# Redesigning a minibinder against Oligopeptidase A

The starting design is a 67-residue minibinder with two helices, modelled against bacterial Oligopeptidase A. All structures and binding outcomes here come from computation, not measurement.

Target: MSTTMPEQFADLEPLADWSLPTMAERSARRSASSMEDLQDFYDAMLPRLEEILAYLSGLPTSDQNPENQNLLDLTKSLAEVSPAVELFFEPTVSYGYDVHRFSADPE

Starting design: MDDRDERRLIFLMKFYRQLIALIERERERLGNDSPEWQEEVRVMKEQLARLEELRREIRRRRRRRRR

Here is the predicted structure of the unmutated complex.
């Protein structure tokens, strides 16, 4: 059984290992990944993100297509990874950041 | 670095808000009100709140620097 994406996003199927159904699985994968893996995933998803969100937002509430759910789960993984890549540069970063890192330099 | 950091936070906050809306529709679509789905929404909203706090700290730092 393979994880498939909607046809419009078939080019994202190489990333399908990130499409995990539970929050615990997505968090575990993030924590187990190198920064290089996180950056590669982020860089692949980011150019498509606006299109993905528009597509998912346009789905009717009656939608039951598992491909659309797979794309949503993939997008949830992107959200899991994004702070590590954009703000903290660590795979195991806590979302409870240290506010002292943003204080002015002592110079 | 400080303006770029704030733009990154604004992007992440917008992304999280849009995703939370999708997750809430996912629950409606699937008819699922399980503790698991409730926890997912709660965690996402908590993460958004932490991003909002970080943005406020960056803005405080910018104001101190401008004295």
């Amino acid at each position: 059984m393979s994880t498939t994406m909607p046809e419009q996003f078939a080019d994202l199927e190489p990333l399908a290992d990130w499409s995990l159904p539970t929050m615990a699985e997505r968090s575990a994968r993030r924590s187990a990944s190198s920064m290089e893996d996180l950056q590669d995933f982020y860089d692949a998803m980011l150019p498509r993100l606006e299109e993905i969100l528009a597509y998912l937002s346009g789905l009717p509430t009656s939608d039951q297509n598992p491909e659309n759910q797979n794309l949503l789960d993939l997008t949830k993984s992107l959200a899991e990874v994004s702070p590590a890549v954009e703000l903290f540069f660590e795979p195991t970063v806590s979302y409870g950041y240290d506010v002292h890192r943003f204080s002015a330099d002592p110079e | 670095m400080d303006d770029r950091d704030e733009r990154r936070l604004i992007f992440l906050m917008k992304f999280y808000r849009q995703l939370i809306a999708l997750i809430e529709r996912e629950r409606e679509r699937l008819g699922n009100d399980s503790p698991e789905w409730q926890e997912e929404v709660r965690v996402m909203k908590e993460q958004l709140a932490r991003l909002e706090e970080l943005r406020r700290e960056i803005r405080r730092r910018r104001r101190r620097r401008r004295r």

The binder's first helix lays Phe11, Leu12, Phe15, Leu19 and Leu22 along a largely hydrophobic stretch of the target's helices, with Arg8, Arg25 and Arg29 making polar contacts at either end. Its second helix reaches the target's Met23, Arg26 and Lys76.

Replacements are always in the binder. Each mutant is built on and compared with the baseline, the best design so far.

## Leu19Tyr and Glu53Asp

Leu19 rests on the target's Thr75 and Lys76, while Glu53 has no stable contact. Are Leu19Tyr and Glu53Asp expected to increase affinity?

Prediction: No, a decrease is expected. Tyr19 also reaches the target's Ala79, but the binder shifts and its Ile23 and Val43 lose their packing. The ring may be too bulky here.

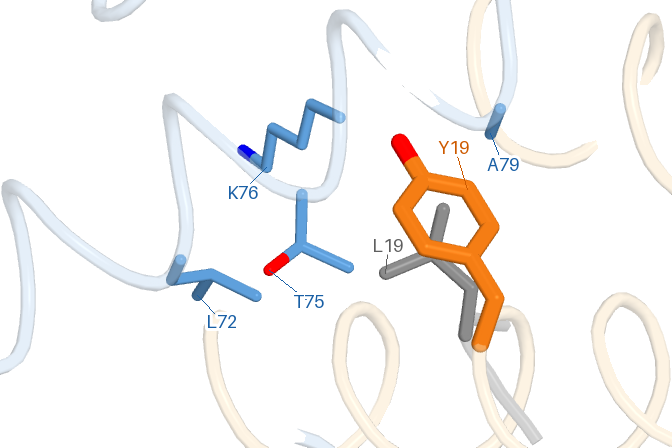
Leu19Tyr, with the old side chain gray, the new one orange and the target's Thr75, Lys76 and Ala79 blue. Each close-up shows one of several predicted models, with close polar atoms joined by dashes; the text counts only contacts that most of the models share.

## Arg4Glu and Glu40Asp

Arg4 makes no lasting contact. Glu40 lies against the target's Met23 and Lys76 and forms salt bridges with its Arg26 and Lys76. What is the expected effect of Arg4Glu and Glu40Asp?

Prediction: Essentially none. The shorter Asp40 gives up the packing but keeps the salt bridges, which may matter more.

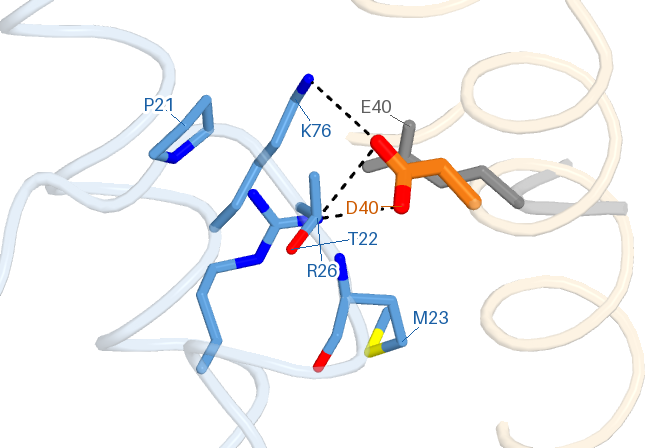
Glu40Asp near the target's Met23, Arg26 and Lys76.

## Leu22Ile, Asn32Gly and Met44Tyr

Leu22 contacts the target's Leu56, Ser57 and Leu72, Met44 grazes its Ala79, and Asn32 lies in a loop off the interface. How would a binder with Leu22Ile, Asn32Gly and Met44Tyr fare?

Prediction: Likely better, and this mutant becomes the baseline. Ile22 trades the target's Leu72 for Leu53. Tyr44 packs against the target's Met23, Lys76 and Glu80, hydrogen-bonding to the last. The binder shifts and its Glu26 loses its polar contacts. Tyrosine's broad ring and hydroxyl plausibly help, though no replacement is tested alone.

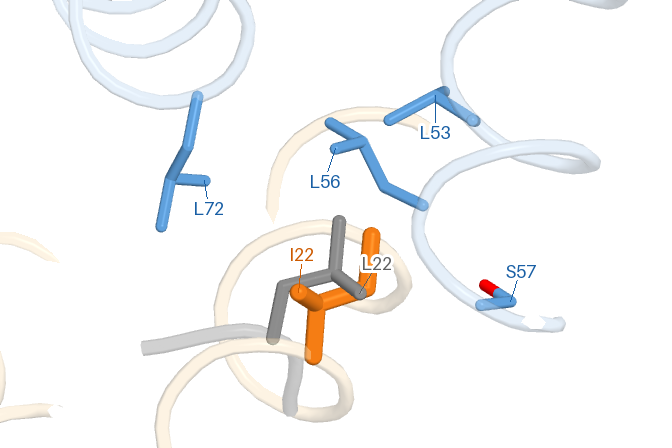
Leu22Ile among the target's Leu53, Leu56, Ser57 and Leu72.

## Asp2Tyr, Gln18Val and Arg50Leu

Asp2 has no stable contact, Gln18 rests on the target's Leu53, and Arg50 brushes its Tyr95 and Gly96. Should Asp2Tyr, Gln18Val and Arg50Leu raise affinity?

Prediction: No, little change is expected. Val18 keeps the contact with the target's Leu53, though the binder's Ile22 loses it. Neither Tyr2 nor Leu50 engages the target.

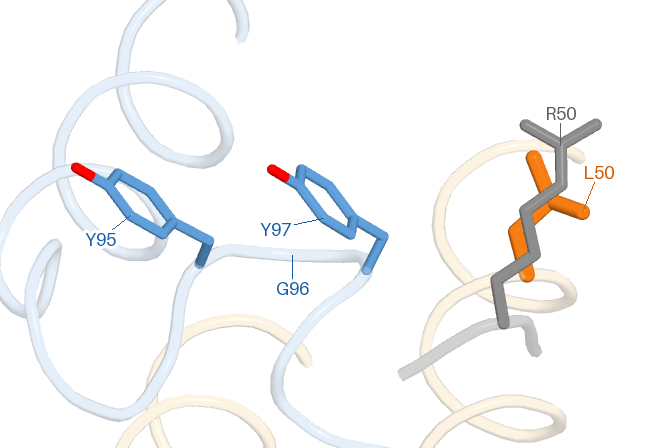
Arg50Leu near the target's Tyr95, Gly96 and Tyr97.

## Arg25Glu, Arg29Leu and Leu54Ala

Arg25 hydrogen-bonds to the target's backbone at Ser57 and Leu59 and touches its Thr61. Arg29 bonds to the target's Gln69, and Leu54 skims its Val99 and Phe102. What should Arg25Glu, Arg29Leu and Leu54Ala do to binding?

Prediction: They are expected to diminish it. Leu29 meets the target's Thr61, Glu25 only grazes it, and Ala54 loses contact. Neither glutamate nor leucine can donate the arginines' hydrogen bonds, a likely cost.

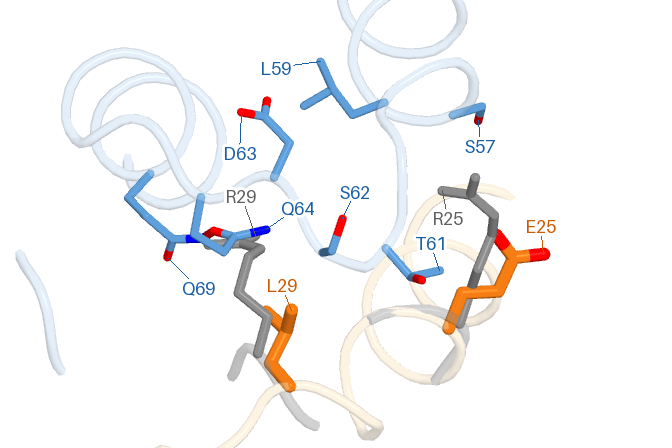
Arg25Glu and Arg29Leu near the target's Ser57, Leu59, Thr61 and Gln69.

## Met1Gly and Glu40Asp

Met1 makes no lasting contact. Glu40 touches the target's Met23 and pairs with its Arg26 and Lys76. How would Met1Gly with Glu40Asp compare with the baseline?

Prediction: Likely better, and both are carried forward. Asp40 keeps the salt bridges and packs against the target's Lys76, though close to its like-charged Glu80. Glu40Asp appeared earlier without benefit, and these contacts do not clearly explain the gain.

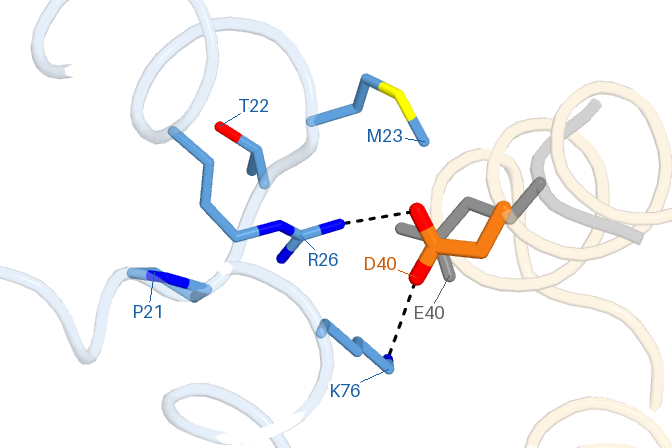
Glu40Asp beside the target's Met23, Arg26 and Lys76.

## Ile23Val, Arg25Gln and Gln47Glu

Ile23 leans on the target's Lys76, Arg25 bonds to its backbone at Ser57 and Leu59, and Gln47 has no stable partner. Are Ile23Val, Arg25Gln and Gln47Glu expected to strengthen binding?

Prediction: No, it should stay similar. Val23 and Glu47 make only glancing contacts, but Gln25, still a hydrogen-bond donor, holds the target's Ser57. The binder's Ile22 and Glu26 regain contacts, perhaps compensating.

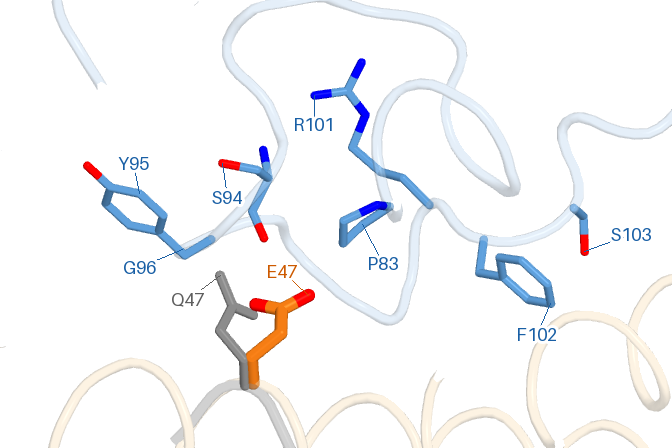
Gln47Glu near the target's Pro83, Ser94 and Tyr95.

## Arg50Lys and Arg65Ala

Arg50 grazes the target's Tyr97, and Arg65 is off the interface. What effect is expected from Arg50Lys and Arg65Ala?

Prediction: No appreciable effect. Lys50 hydrogen-bonds to the backbone of the target's Tyr95, but an exposed bond may gain little over one to water.

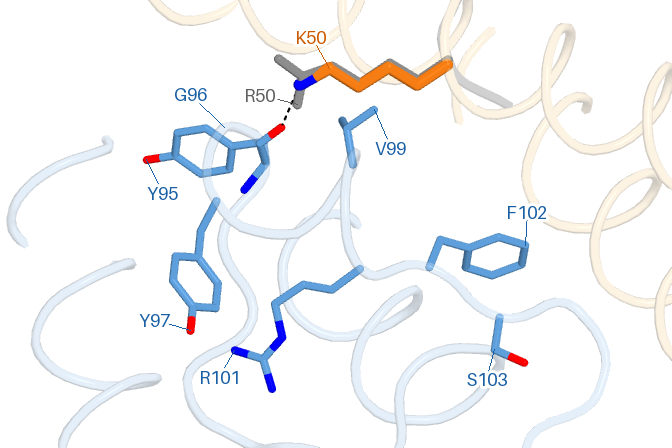
Arg50Lys near the target's Tyr95 and Tyr97.

## Glu6Ala and Arg50Lys

Glu6 has no lasting contact, and Arg50 just reaches the target's Tyr97. How would a binder carrying Glu6Ala and Arg50Lys fare?

Prediction: Likely on par with the baseline. Lys50 now packs against the target's Tyr95, and the binder's Glu57 against the target's Val99. These contacts appear peripheral.

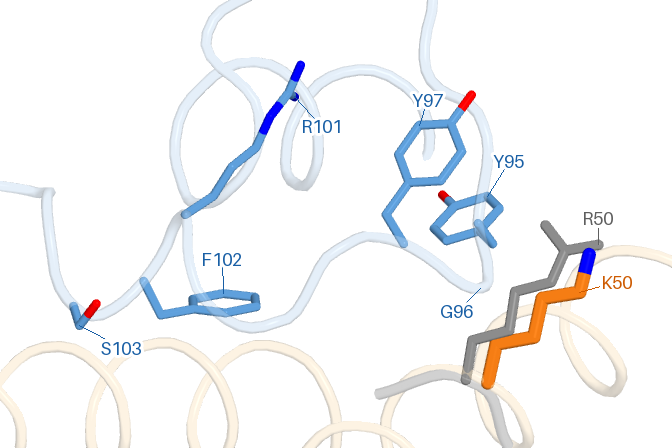
Arg50Lys beside the target's Tyr95, Gly96 and Tyr97.

## Leu12Phe and Tyr16Arg

Leu12 nestles among the target's Ser82, Glu86 and Leu87. Tyr16 packs against the target's Ala79 and hydrogen-bonds to its backbone. Should Leu12Phe and Tyr16Arg increase affinity?

Prediction: No, a large decrease is expected. Phe12 retains only the target's Glu86, Arg16 scarcely reaches Ala79 and Pro83, and the binder's Leu9, Leu19 and Ile22 lose contacts. A bulkier ring and a flexible, charged side chain probably disrupt a close fit, though their shares cannot be separated.

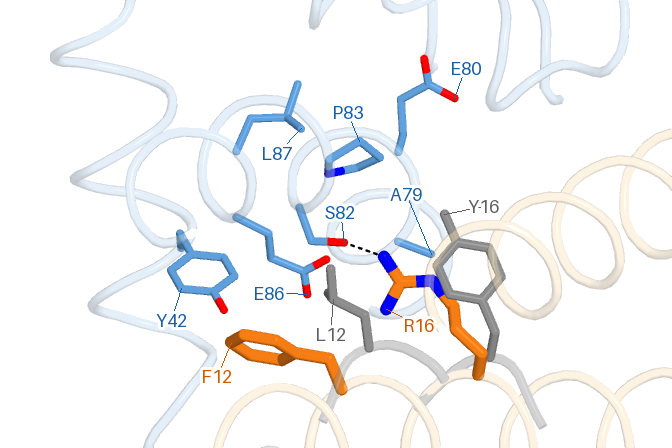
Leu12Phe and Tyr16Arg near the target's Ala79, Ser82, Glu86 and Leu87.

## Glu6Ala and Gln47Glu

Neither Glu6 nor Gln47 holds on to the target. What is the expected effect of Glu6Ala and Gln47Glu?

Prediction: Little or none. Glu47 brushes the target's Pro83, and the binder's Leu54 leaves the target's Tyr97 without evident cost.

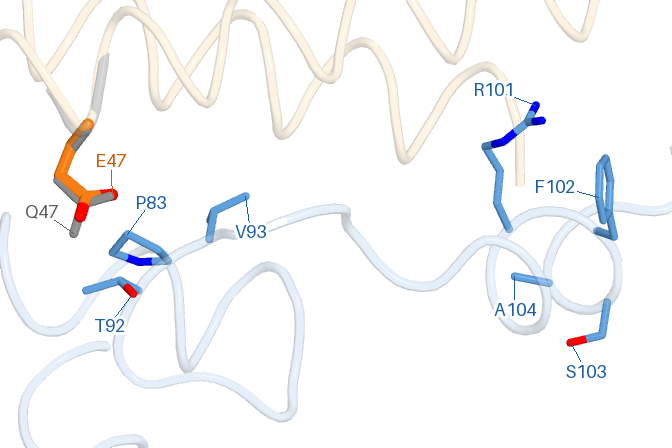
Gln47Glu near the target's Pro83.

## Asp2Trp, Asp40Trp and Tyr44Glu

Asp2 is free, Asp40 pairs with the target's Arg26 and Lys76, and Tyr44 covers its Met23, Lys76 and Glu80. How would Asp2Trp, Asp40Trp and Tyr44Glu compare with the baseline?

Prediction: Likely worse. Trp2 reaches the target's Phe102 and Trp40 its Met23 and Lys76, but the salt bridges vanish and Glu44 makes no stable contact. New packing apparently cannot replace the charge pairing and the tyrosine.

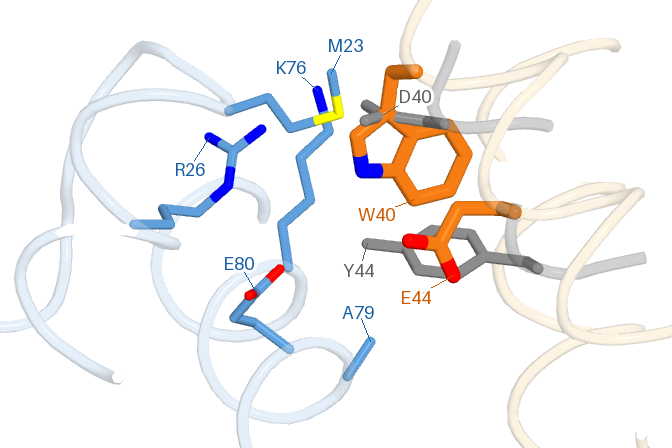
Asp40Trp and Tyr44Glu near the target's Met23, Arg26, Lys76 and Glu80.

## Gln47Glu and Arg50Lys

Gln47 lacks a stable partner, and Arg50 skims the target's Tyr97. Are Gln47Glu and Arg50Lys expected to raise affinity?

Prediction: No change is expected. Neither new residue settles on the target, suggesting that lysine's earlier contacts are incidental.

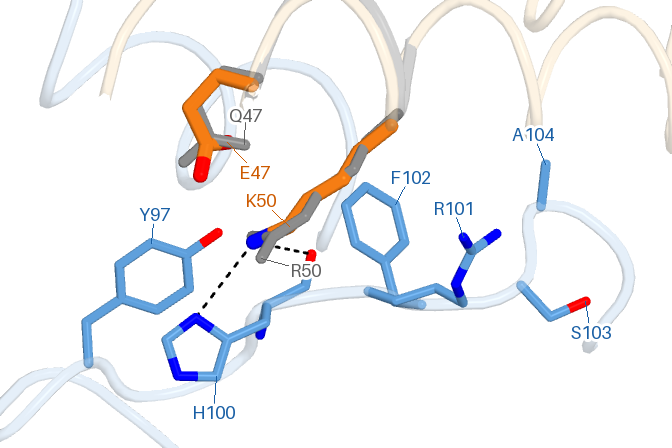
Gln47Glu and Arg50Lys near the target's Tyr97 and Phe102.

## Asp2Gln, Leu9Ala and Ile22Ala

Asp2 is free, Leu9 rests on the target's Leu87, and Ile22 on its Leu53, Leu56 and Ser57. What should Asp2Gln, Leu9Ala and Ile22Ala do to binding?

Prediction: They are expected to weaken it. Ala9 loses contact, Ala22 only grazes the target's Leu72, and the binder's Leu12, Phe15 and Tyr16 each lose an interaction. Alanine is probably too short to cover the target's leucines.

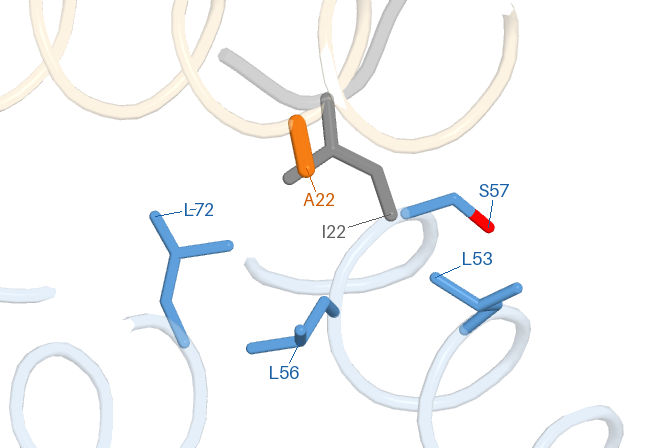
Ile22Ala among the target's Leu53, Leu56, Ser57 and Leu72.

## Arg8Asn, Arg29Met and Tyr44Lys

Arg8 forms a salt bridge with the target's Glu86. Arg29 touches the target's Asp63 and bonds to its Gln69, while Tyr44 bonds to its Glu80. How would a binder with Arg8Asn, Arg29Met and Tyr44Lys fare?

Prediction: Likely worse. Asn8 substitutes hydrogen bonds for the salt bridge, and Met29 packs against the target's Thr61 and Asp63 without bonding to Gln69. Lys44 loses the target's Met23 and Glu80 and brings positive charge near its Arg26. Any of these could contribute.

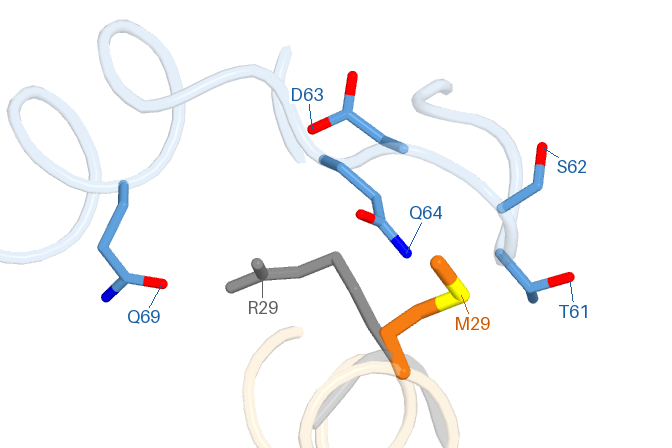
Arg29Met near the target's Thr61, Asp63 and Gln69.

## Glu39Leu and Leu54Ile

Glu39 touches the target's Met23, and Leu54 its Tyr97 and Phe102. Should Glu39Leu and Leu54Ile increase affinity?

Prediction: No, it should stay about level. Leu39 keeps the target's Met23, so charge seems unnecessary there. Ile54 retains only its Tyr97.

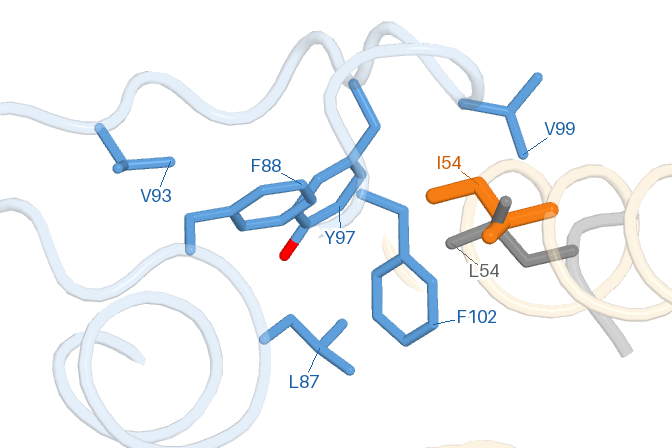
Leu54Ile near the target's Tyr97 and Phe102.

## Leu9Phe and Glu57Tyr

Leu9 lies on the target's Leu87, and Glu57 has no lasting contact. What effect is expected from Leu9Phe and Glu57Tyr?

Prediction: Essentially none. Phe9 preserves the contact, suggesting that either large hydrophobic residue serves. Tyr57 meets the target's Val99 and hydrogen-bonds to its Ser103 without evident benefit.

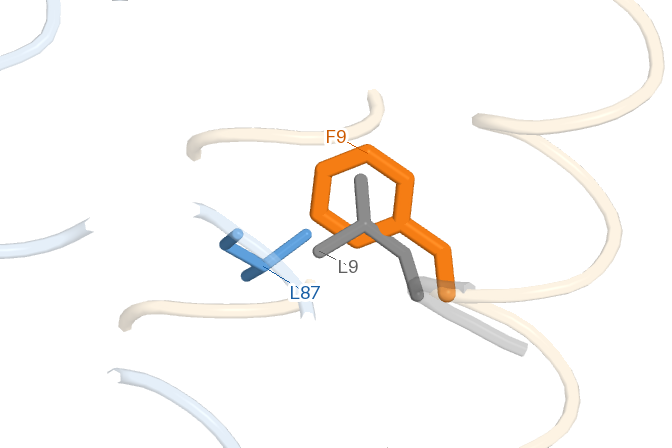
Leu9Phe beside the target's Leu87.

## Tyr16Trp and Glu53Asp

Tyr16 packs against and bonds to the target's Ala79, while Glu53 is off the interface. How would Tyr16Trp and Glu53Asp compare with the baseline?

Prediction: Likely worse. Trp16 spreads over the target's Ala79, Glu80 and Pro83 but loses the backbone hydrogen bond, a plausible cause. However, both mutants containing Asp53 fall behind, so aspartate's weaker preference for helices may also matter.

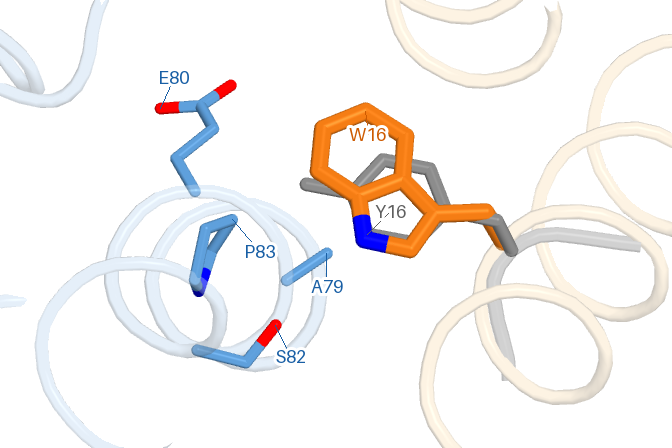
Tyr16Trp near the target's Ala79, Glu80 and Pro83.

## Phe15Met and Leu19Ile

Phe15 sits among the target's Leu49, Leu53, Thr75, Leu78 and Ala79, and Leu19 touches its Lys76. Are Phe15Met and Leu19Ile expected to strengthen binding?

Prediction: No change is expected. Met15 contacts the target's Leu49, Ala79 and Ser82, and Ile19 moves onto its Thr75. Similar hydrophobic side chains seem able to share this space differently.

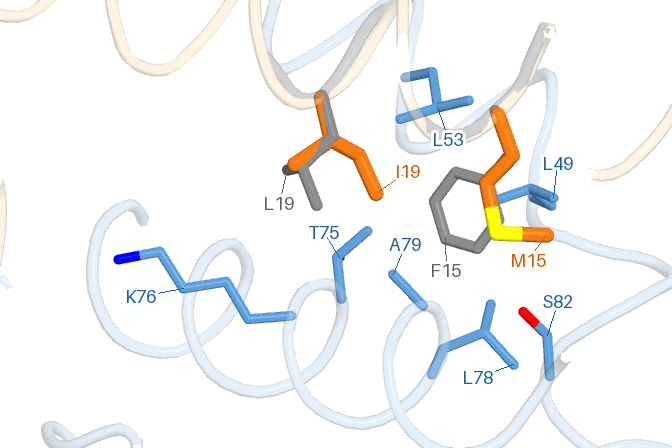
Phe15Met and Leu19Ile near the target's Leu49, Thr75, Lys76 and Ala79.

## What this target wants from a binder

The best design carries Met1Gly, Leu22Ile, Asn32Gly, Glu40Asp and Met44Tyr. It is predicted to bind far better than the starting design, with a confidently modelled interface.

Final design: GDDRDERRLIFLMKFYRQLIAIIERERERLGGDSPEWQEDVRVYKEQLARLEELRREIRRRRRRRRR

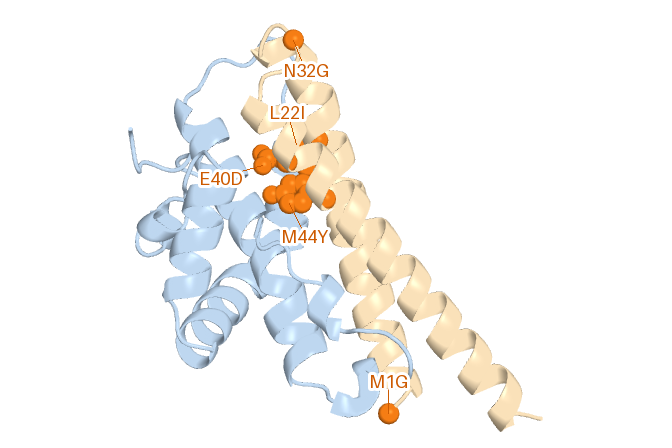
The final complex, with the target pale blue, the binder pale orange and side chains that differ from the start as orange spheres.

The predictions favor a hydrophobic face on the binder's first helix: leucine or phenylalanine at 9, leucine at 12, phenylalanine or methionine at 15, and leucine or isoleucine at 19 and 22, alongside the untested Phe11. They also favor Tyr16 bonding to the target's backbone, Arg8 pairing with its Glu86, and hydrogen-bond donors at binder positions 25 and 29. On the second helix, they favor an acidic residue at 40 facing the target's Arg26 and Lys76, and Tyr44 reaching its Glu80.

They disfavor alanine at binder positions 9 and 22, aromatic rings at 12 and 19, charged residues at 44, and trading hydrogen bonds or salt bridges for packing alone, although each was tested alongside other replacements. Added contacts from binder positions 47, 50 and 57 bring no predicted gain.